The target is a nonstructural protein from Microviridae sp.

Target sequence: MGVHAPSSSIKGHNMTNQMYSIYDEIIQTYNLPFTAINDADAMRMFYNASLNEDTTLHKSPTDFTLYYVAEYNSDTGSYNNITPPKQIIKLTSLNQQNQINE

Starting nanobody, numbered sequentially along the chain: QVQLQESGGGLVQAGGSLRLSCAVSGSTVSDYDVGWYRQAPGKQREFVASILSDGLILYRDSVKGRFTISRDNAKNTVYLQMNSLKPEDTAVYYCNAVLWEDPEDGRYTNYWGQGTQVTVSS

The predicted pose of the binder on its target:
Amino acid sequence: MGVHAPSSSIKGHNMTNQMYSIYDEIIQTYNLPFTAINDADAMRMFYNASLNEDTTLHKSPTDFTLYYVAEYNSDTGSYNNITPPKQIIKLTSLNQQNQINE
Amino acid sequence: QVQLQESGGGLVQAGGSLRLSCAVSGSTVSDYDVGWYRQAPGKQREFVASILSDGLILYRDSVKGRFTISRDNAKNTVYLQMNSLKPEDTAVYYCNAVLWEDPEDGRYTNYWGQGTQVTVSS
Repeated sequence: MGVHAPSSSIKGHNMTNQMYSIYDEIIQTYNLPFTAINDADAMRMFYNASLNEDTTLHKSPTDFTLYYVAEYNSDTGSYNNITPPKQIIKLTSLNQQNQINE
Repeated sequence: QVQLQESGGGLVQAGGSLRLSCAVSGSTVSDYDVGWYRQAPGKQREFVASILSDGLILYRDSVKGRFTISRDNAKNTVYLQMNSLKPEDTAVYYCNAVLWEDPEDGRYTNYWGQGTQVTVSS
């Protein structure tokens, strides 16, 4: 991810290179990873998945935490693991953040 | 052409407040997912807060309750109100704006500002 001065606008046609997973604290298992362009995008996907009332994400939000688990290089097809996985946010924290802000 | 201009950084004592602004020019701010990231020297850039085009608001855990992100469509500006500042909040704060052109194809336009320094003294 590019930084600082001088910073420029970047128009991207590339697929996302960051990989995230939802960790189930009860069965101690990471779900299949998914890609996102950045942490905010991953958090949006996590929150939206929890809105489905038929899922354990919705029914038991205390059990789930979003992690950043790997980078994927689309030029080479290779992965670079984030070791240990970086905790991004607990689902309960996302739900609390959005109860008032509309 | 779309550009982002951050402002509002500075030096403040611990416990103090600052309000960062991200003024968007060349496009309509409400079409974008707009957020703030920060980077301290020797550390990786980290997510702080975001307000998405549909109104969803996201915070990192460590700033929840102290920082408030908001959008003023009339001024085409996103704000980050930072209260109860701590020395560990010291960083360069960057505004980021993402326009999803074709989500099914993964196509997007991504813009970054130049950054504004926030320094919190103990």

All structures and outcomes here come from computation, with no affinity measured.

In the starting nanobody, CDR2's Leu56 rests against the target's Arg44, Tyr47 and Asn98, and Tyr59 lies on target Gln97, hydrogen-bonding through its backbone. CDR3's Asn110 grazes target residues 9 to 11. Would p.Leu56Ser/p.Tyr59Gln/p.Asn110Lys disrupt binding? Yes, predicted binding falls sharply, and no reliable complex emerges. Losing two largely nonpolar side chains may be responsible, though the three mutations cannot be separated.

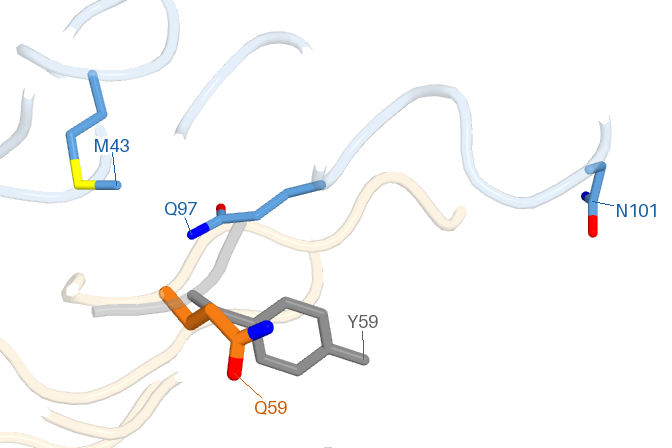
Binder p.Tyr59Gln near target Met43, Gln97 and Asn101, with the old side chain gray, the new one orange and the target blue. Dashes in these pictures mark polar contacts in a single prediction; only those that persist from model to model count as bonds in the text.

The start remains the incumbent, and its Asp54, in CDR2, makes no consistent target contact. What should we expect from p.Asp54Phe? Probably much weaker binding, with no dependable pose. The starting contacts do not explain this.

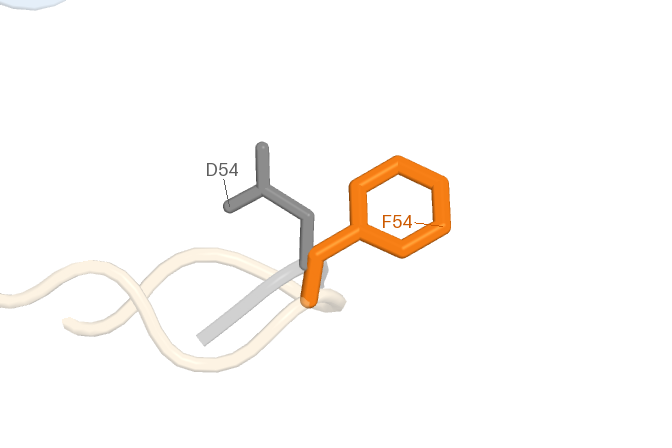
Binder p.Asp54Phe, with no target residue near enough to draw.

Also in CDR2, Ser50 brushes target Ala40, Leu58 sits against Ala40 and Met43, and Tyr59 meets Gln97. Does p.Ser50Gly/p.Leu58Ile/p.Tyr59Gln improve complementarity? No, modelled binding is far worse and the binder's placement uncertain. Glycine's flexibility, isoleucine's branching or the missing ring could each unsettle this stretch.

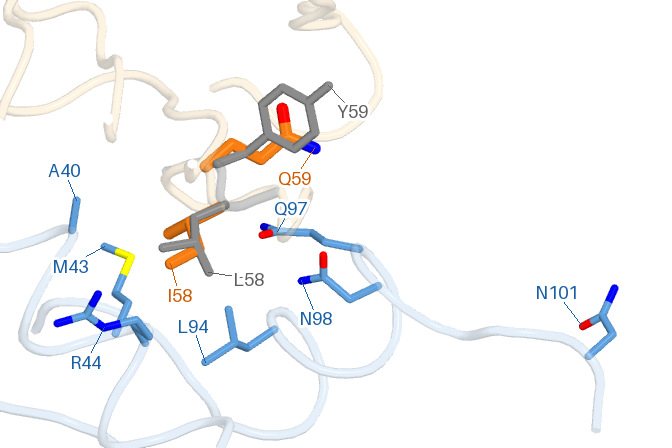
Binder p.Leu58Ile/p.Tyr59Gln near target Ala40, Met43, Arg44 and Gln97.

Would p.Leu56Gly/p.Tyr59Arg disrupt binding, given that these residues cover the target's Arg44, Tyr47, Asn98 and Gln97? Yes, a large loss is predicted, again without a trustworthy pose. Glycine leaves no side chain to cover that surface, a plausible cost, although the arginine may contribute.

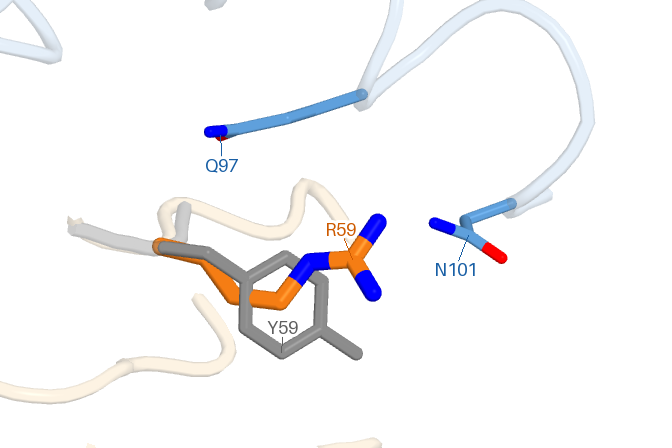
Binder p.Tyr59Arg, overlaid on the earlier pose, near target Gln97 and Asn101.

Besides Leu56 on the target's Arg44, Tyr47 and Asn98, consider CDR3's Asn96, which skims target Asn38, and Tyr111, which leans on target Ser9. What is the expected outcome of p.Leu56Arg/p.Asn96Tyr/p.Tyr111Gly? Probably greatly diminished binding, with no convincing complex. A positive charge beside target Arg44 may be repelled, but this trial does not isolate it.

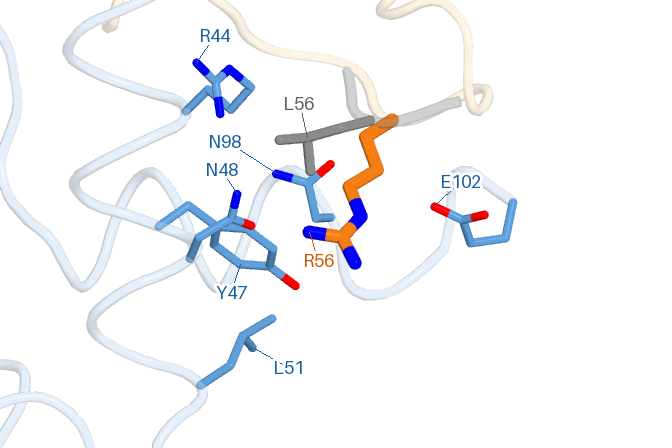
Binder p.Leu56Arg, overlaid on the earlier pose, near target Arg44, Tyr47 and Asn98.

Binder Asn110 only just reaches the target's strand at Ser9 and Ile10, while Tyr111 rests on Ser9. Does p.Asn110Gln/p.Tyr111Ser improve complementarity? Yes, predicted binding improves, and this becomes the incumbent. Gln110 pairs backbone to backbone with target Ile10 and hydrogen-bonds to Asn38, while Ser111 hydrogen-bonds to Ser9. Binder Tyr37 and Asn96 also gain hydrogen bonds, to the target's Ala40 backbone and Asn38 respectively. Together, a longer amide and a small hydroxyl seem to seat CDR3 more closely on this polar surface.

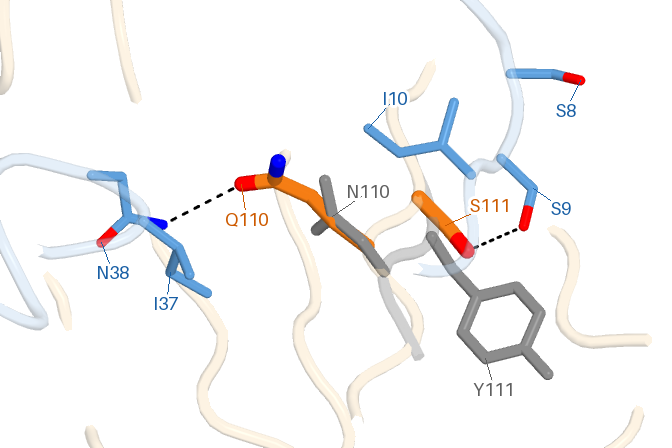
Binder p.Asn110Gln/p.Tyr111Ser near target Ser9, Ile10 and Asn38.

CDR2's Leu52 touches target Arg44. Would p.Leu52Phe disrupt binding? No, it is predicted to enhance binding and is carried forward. Phe52 spans target Ala40 and Arg44, and binder Leu58 shifts from Ala40 to Arg44. The broad ring probably covers this helix face better, outweighing the loss of binder Lys64's hydrogen bond to target Gln96 and Val98's contact with target Ile37.

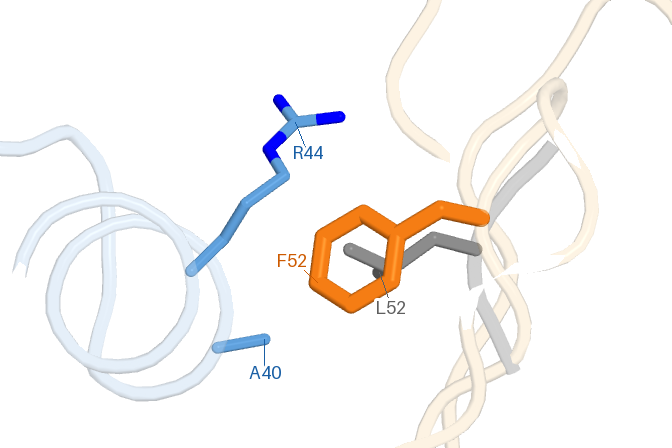
Binder p.Leu52Phe near target Ala40 and Arg44.

Binder Leu56 now touches the target's Arg44 and Tyr47. In CDR3, Gly106 grazes target Gly12 and His13, and Thr109 lies against Lys11. What should we expect from p.Leu56Phe/p.Gly106Arg/p.Thr109Glu? Probably improved binding, and all three enter the incumbent. Phe56 reaches target Asn98 as well, Arg106 forms a salt bridge with target Asp41, and Glu109 makes only glancing contact. Binder Asp54 takes over from Asp33 in a salt bridge to target Arg44. Wider coverage and charge pairing are plausible reasons, but no single mutation can take the credit.

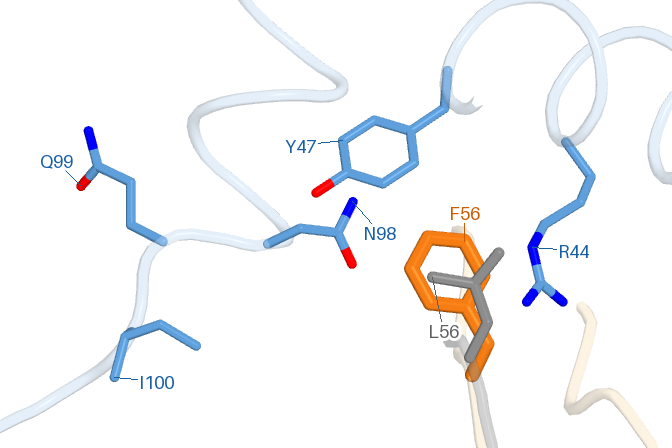
Binder p.Leu56Phe near target Arg44, Tyr47 and Asn98.

In this incumbent, Tyr59 holds target Gln97 through a backbone hydrogen bond. Does p.Tyr59Asp improve complementarity? No, computed binding worsens. Asp59 keeps that bond and adds another to Gln97, so the contacts do not account for the loss. Perhaps the ring supports the binder's local shape.

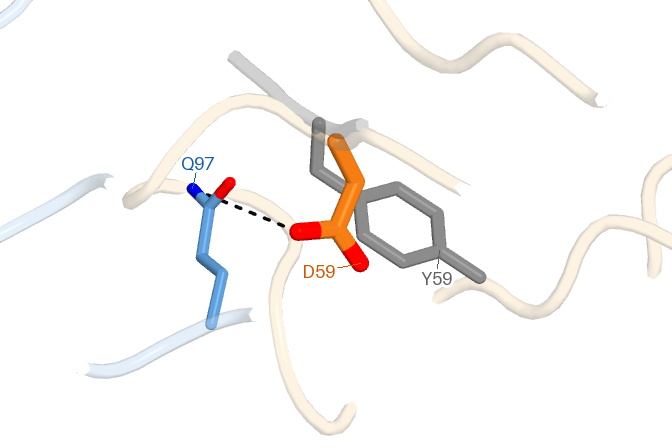
Binder p.Tyr59Asp near target Gln97.

Binder Phe56 covers the target's Arg44, Tyr47 and Asn98, and Tyr59 bonds to Gln97. Would p.Phe56Tyr/p.Tyr59Arg disrupt binding? Yes, binding is predicted to weaken. Tyr56 loses Asn98, while Arg59 retains the backbone bond. The added hydroxyl may fit poorly, or losing the ring at 59 may be enough.

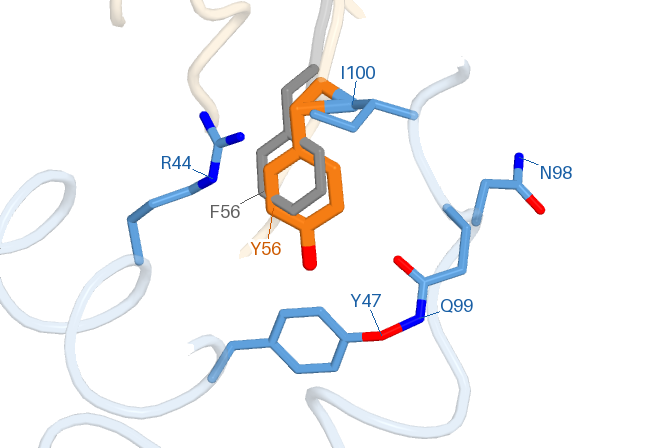
Binder p.Phe56Tyr near target Arg44, Tyr47 and Asn98.

CDR3's Trp100 lies across target Ile37 and Asp41. What is the expected outcome of p.Trp100Arg? Probably unchanged binding, so the incumbent stays. Arg100 forms a salt bridge with Asp41, but binder Arg106 loses its own. The arginines apparently trade one partner, for no net gain.

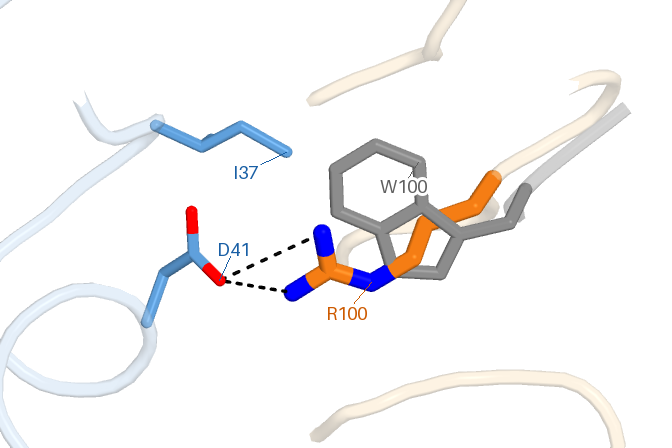
Binder p.Trp100Arg near target Ile37 and Asp41.

CDR3's Tyr108 nestles against target Gly12, Met15 and Ile37, hydrogen-bonding to the backbones of the first two. Does p.Tyr108Val improve complementarity? No, predicted binding is about the same, and the tyrosine stays. Val108 keeps only Ile37, and the pose shifts. The rearrangement might compensate, but the contacts leave this tolerance unexplained.

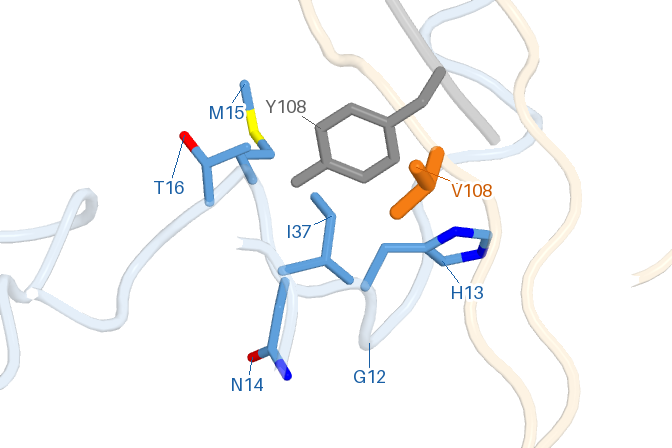
Binder p.Tyr108Val near target Gly12, Met15 and Ile37.

Would p.Phe56His, replacing the ring on the target's Arg44, Tyr47 and Asn98, disrupt binding? Yes, modelled binding declines. His56 keeps Tyr47 and Asn98, even hydrogen-bonding to the latter, but lets go of Arg44. Coverage by a larger, nonpolar ring seems worth more here than the extra bond.

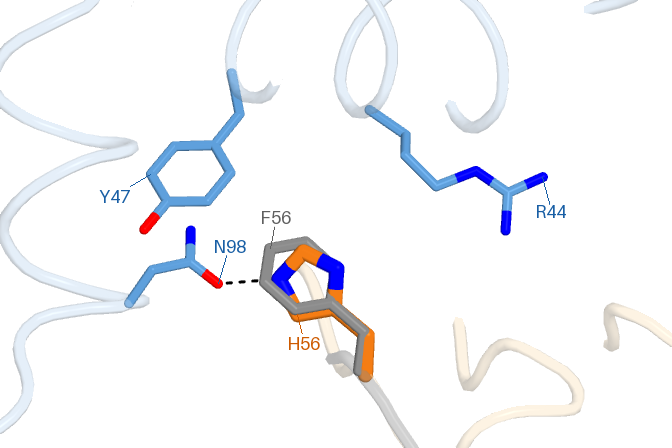
Binder p.Phe56His near target Arg44, Tyr47 and Asn98.

Binder Leu58 sits on target Met43 and Arg44, with Tyr59 bonded to Gln97. What should we expect from p.Leu58Val/p.Tyr59Lys? Probably diminished binding. Val58 touches the target's Ala40, Met43 and Leu94 but leaves Arg44, while Lys59 keeps the backbone bond and lies along Gln97. Framework residues Tyr37, Arg45 and Lys64 each lose a contact, suggesting that the pair disturbs the binder's wider seating.

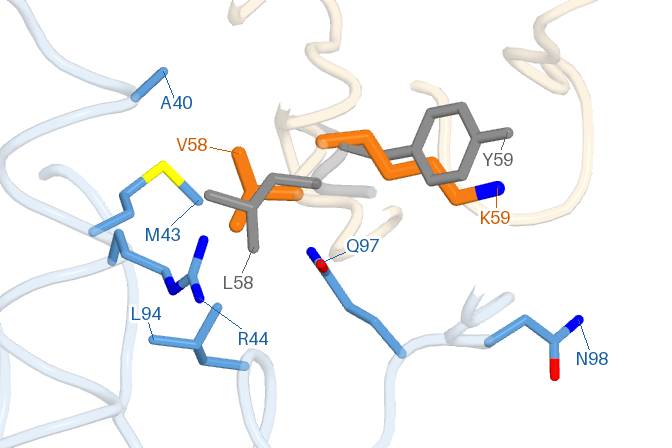
Binder p.Leu58Val/p.Tyr59Lys near target Met43, Arg44, Leu94 and Gln97.

Does p.Leu58Tyr, at that same site on target Met43 and Arg44, improve complementarity? No, predicted binding worsens. Tyr58 keeps both partners and adds target Leu94, and binder Asp105 now touches target His13. These gains do not explain the loss, though leucine's shape may simply suit this space better.

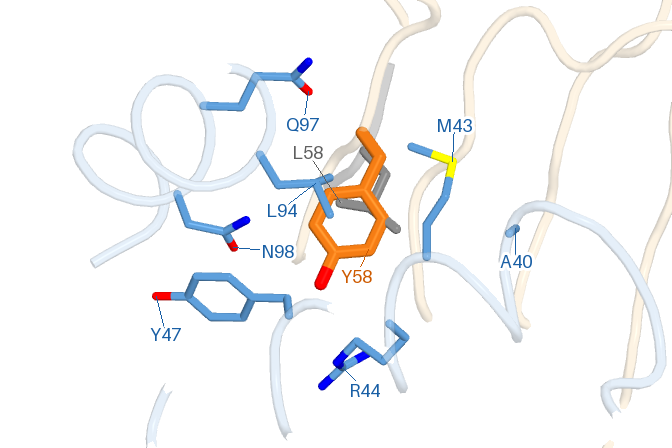
Binder p.Leu58Tyr near target Met43, Arg44 and Leu94.

Binder Asp54 now pairs with target Arg44, and Tyr59 bonds to Gln97. Would p.Asp54Ile/p.Tyr59Ala disrupt binding? Yes, severely, by prediction. Ile54 finds no lasting partner, while Ala59 preserves the backbone bond. Binder Asp33 resumes its salt bridge to Arg44, but Leu58 slips off that target residue. Both hydrophobic replacements of Asp54 have fared badly, hinting that the aspartate helps organize CDR2, although Ala59 may share the blame here.

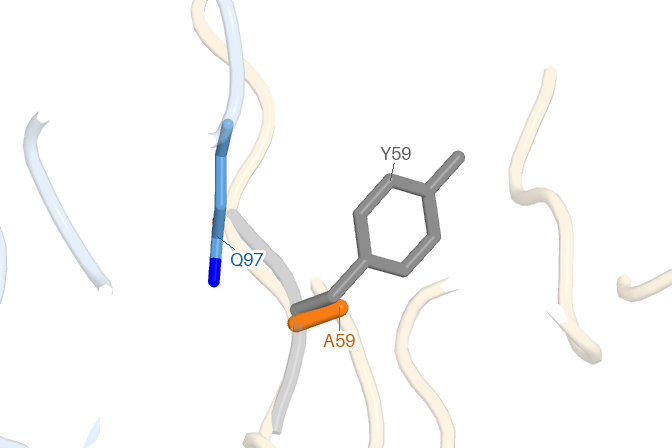
Binder p.Tyr59Ala near target Gln97.

Binder Ser50 brushes target Ala40, Arg106 pairs with target Asp41, and Tyr108 meets target Gly12, Met15 and Ile37. What is the expected outcome of p.Ser50Met/p.Arg106Ile/p.Tyr108Leu? Probably much weaker binding, with no reliable pose. Since valine was tolerated at 108, crowding at 50 or the loss of charge at 106 seems likelier, though neither is isolated.

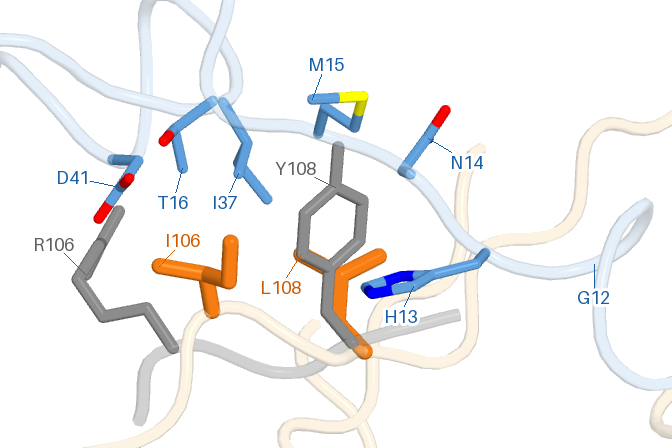
Binder p.Arg106Ile/p.Tyr108Leu near target Gly12, Met15, Ile37 and Asp41.

The best design overall therefore carries p.Leu52Phe/p.Leu56Phe/p.Gly106Arg/p.Thr109Glu/p.Asn110Gln/p.Tyr111Ser. It is predicted to bind far better than the start, with moderate confidence in the modelled interface.

Final sequence: QVQLQESGGGLVQAGGSLRLSCAVSGSTVSDYDVGWYRQAPGKQREFVASIFSDGFILYRDSVKGRFTISRDNAKNTVYLQMNSLKPEDTAVYYCNAVLWEDPEDRRYEQSWGQGTQVTVSS

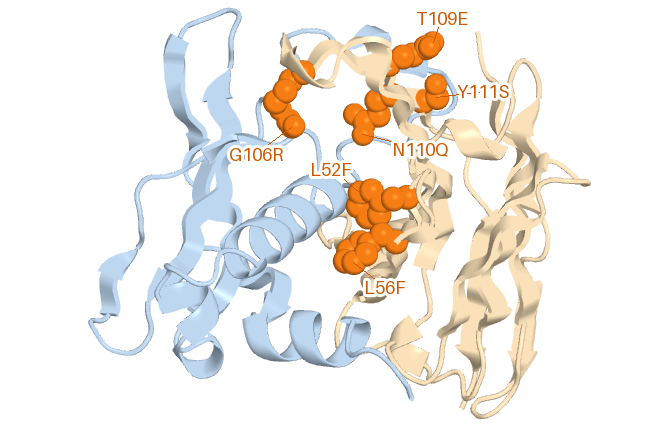
The final complex, with the target pale blue, the binder pale orange and the mutated side chains as orange spheres.

So what does this target want? Around its helical Ala40, Met43, Arg44 and Tyr47, the predictions favor nonpolar cover from binder Phe52, Phe56 and Leu58, alongside framework Phe47. They favor opposite charges too, with binder Asp54 facing target Arg44 and one arginine, at 106 or 100, facing target Asp41. At the target's Ser9, Ile10 and Asn38, they favor hydrogen bonding, with Gln110 and Ser111 as a pair, supported by binder Tyr37 and Asn96. Binder positions 100 and 108, over target Ile37, each tolerate the one substitution tried there alone.

The predictions argue against hydrophobic residues at binder position 54, small or polar ones at 56, and reshaping Leu58. They also favor keeping Tyr59 and a small Ser50, although much of this evidence comes from combined mutations. An added hydrogen bond or contact does not by itself make a better predicted binder.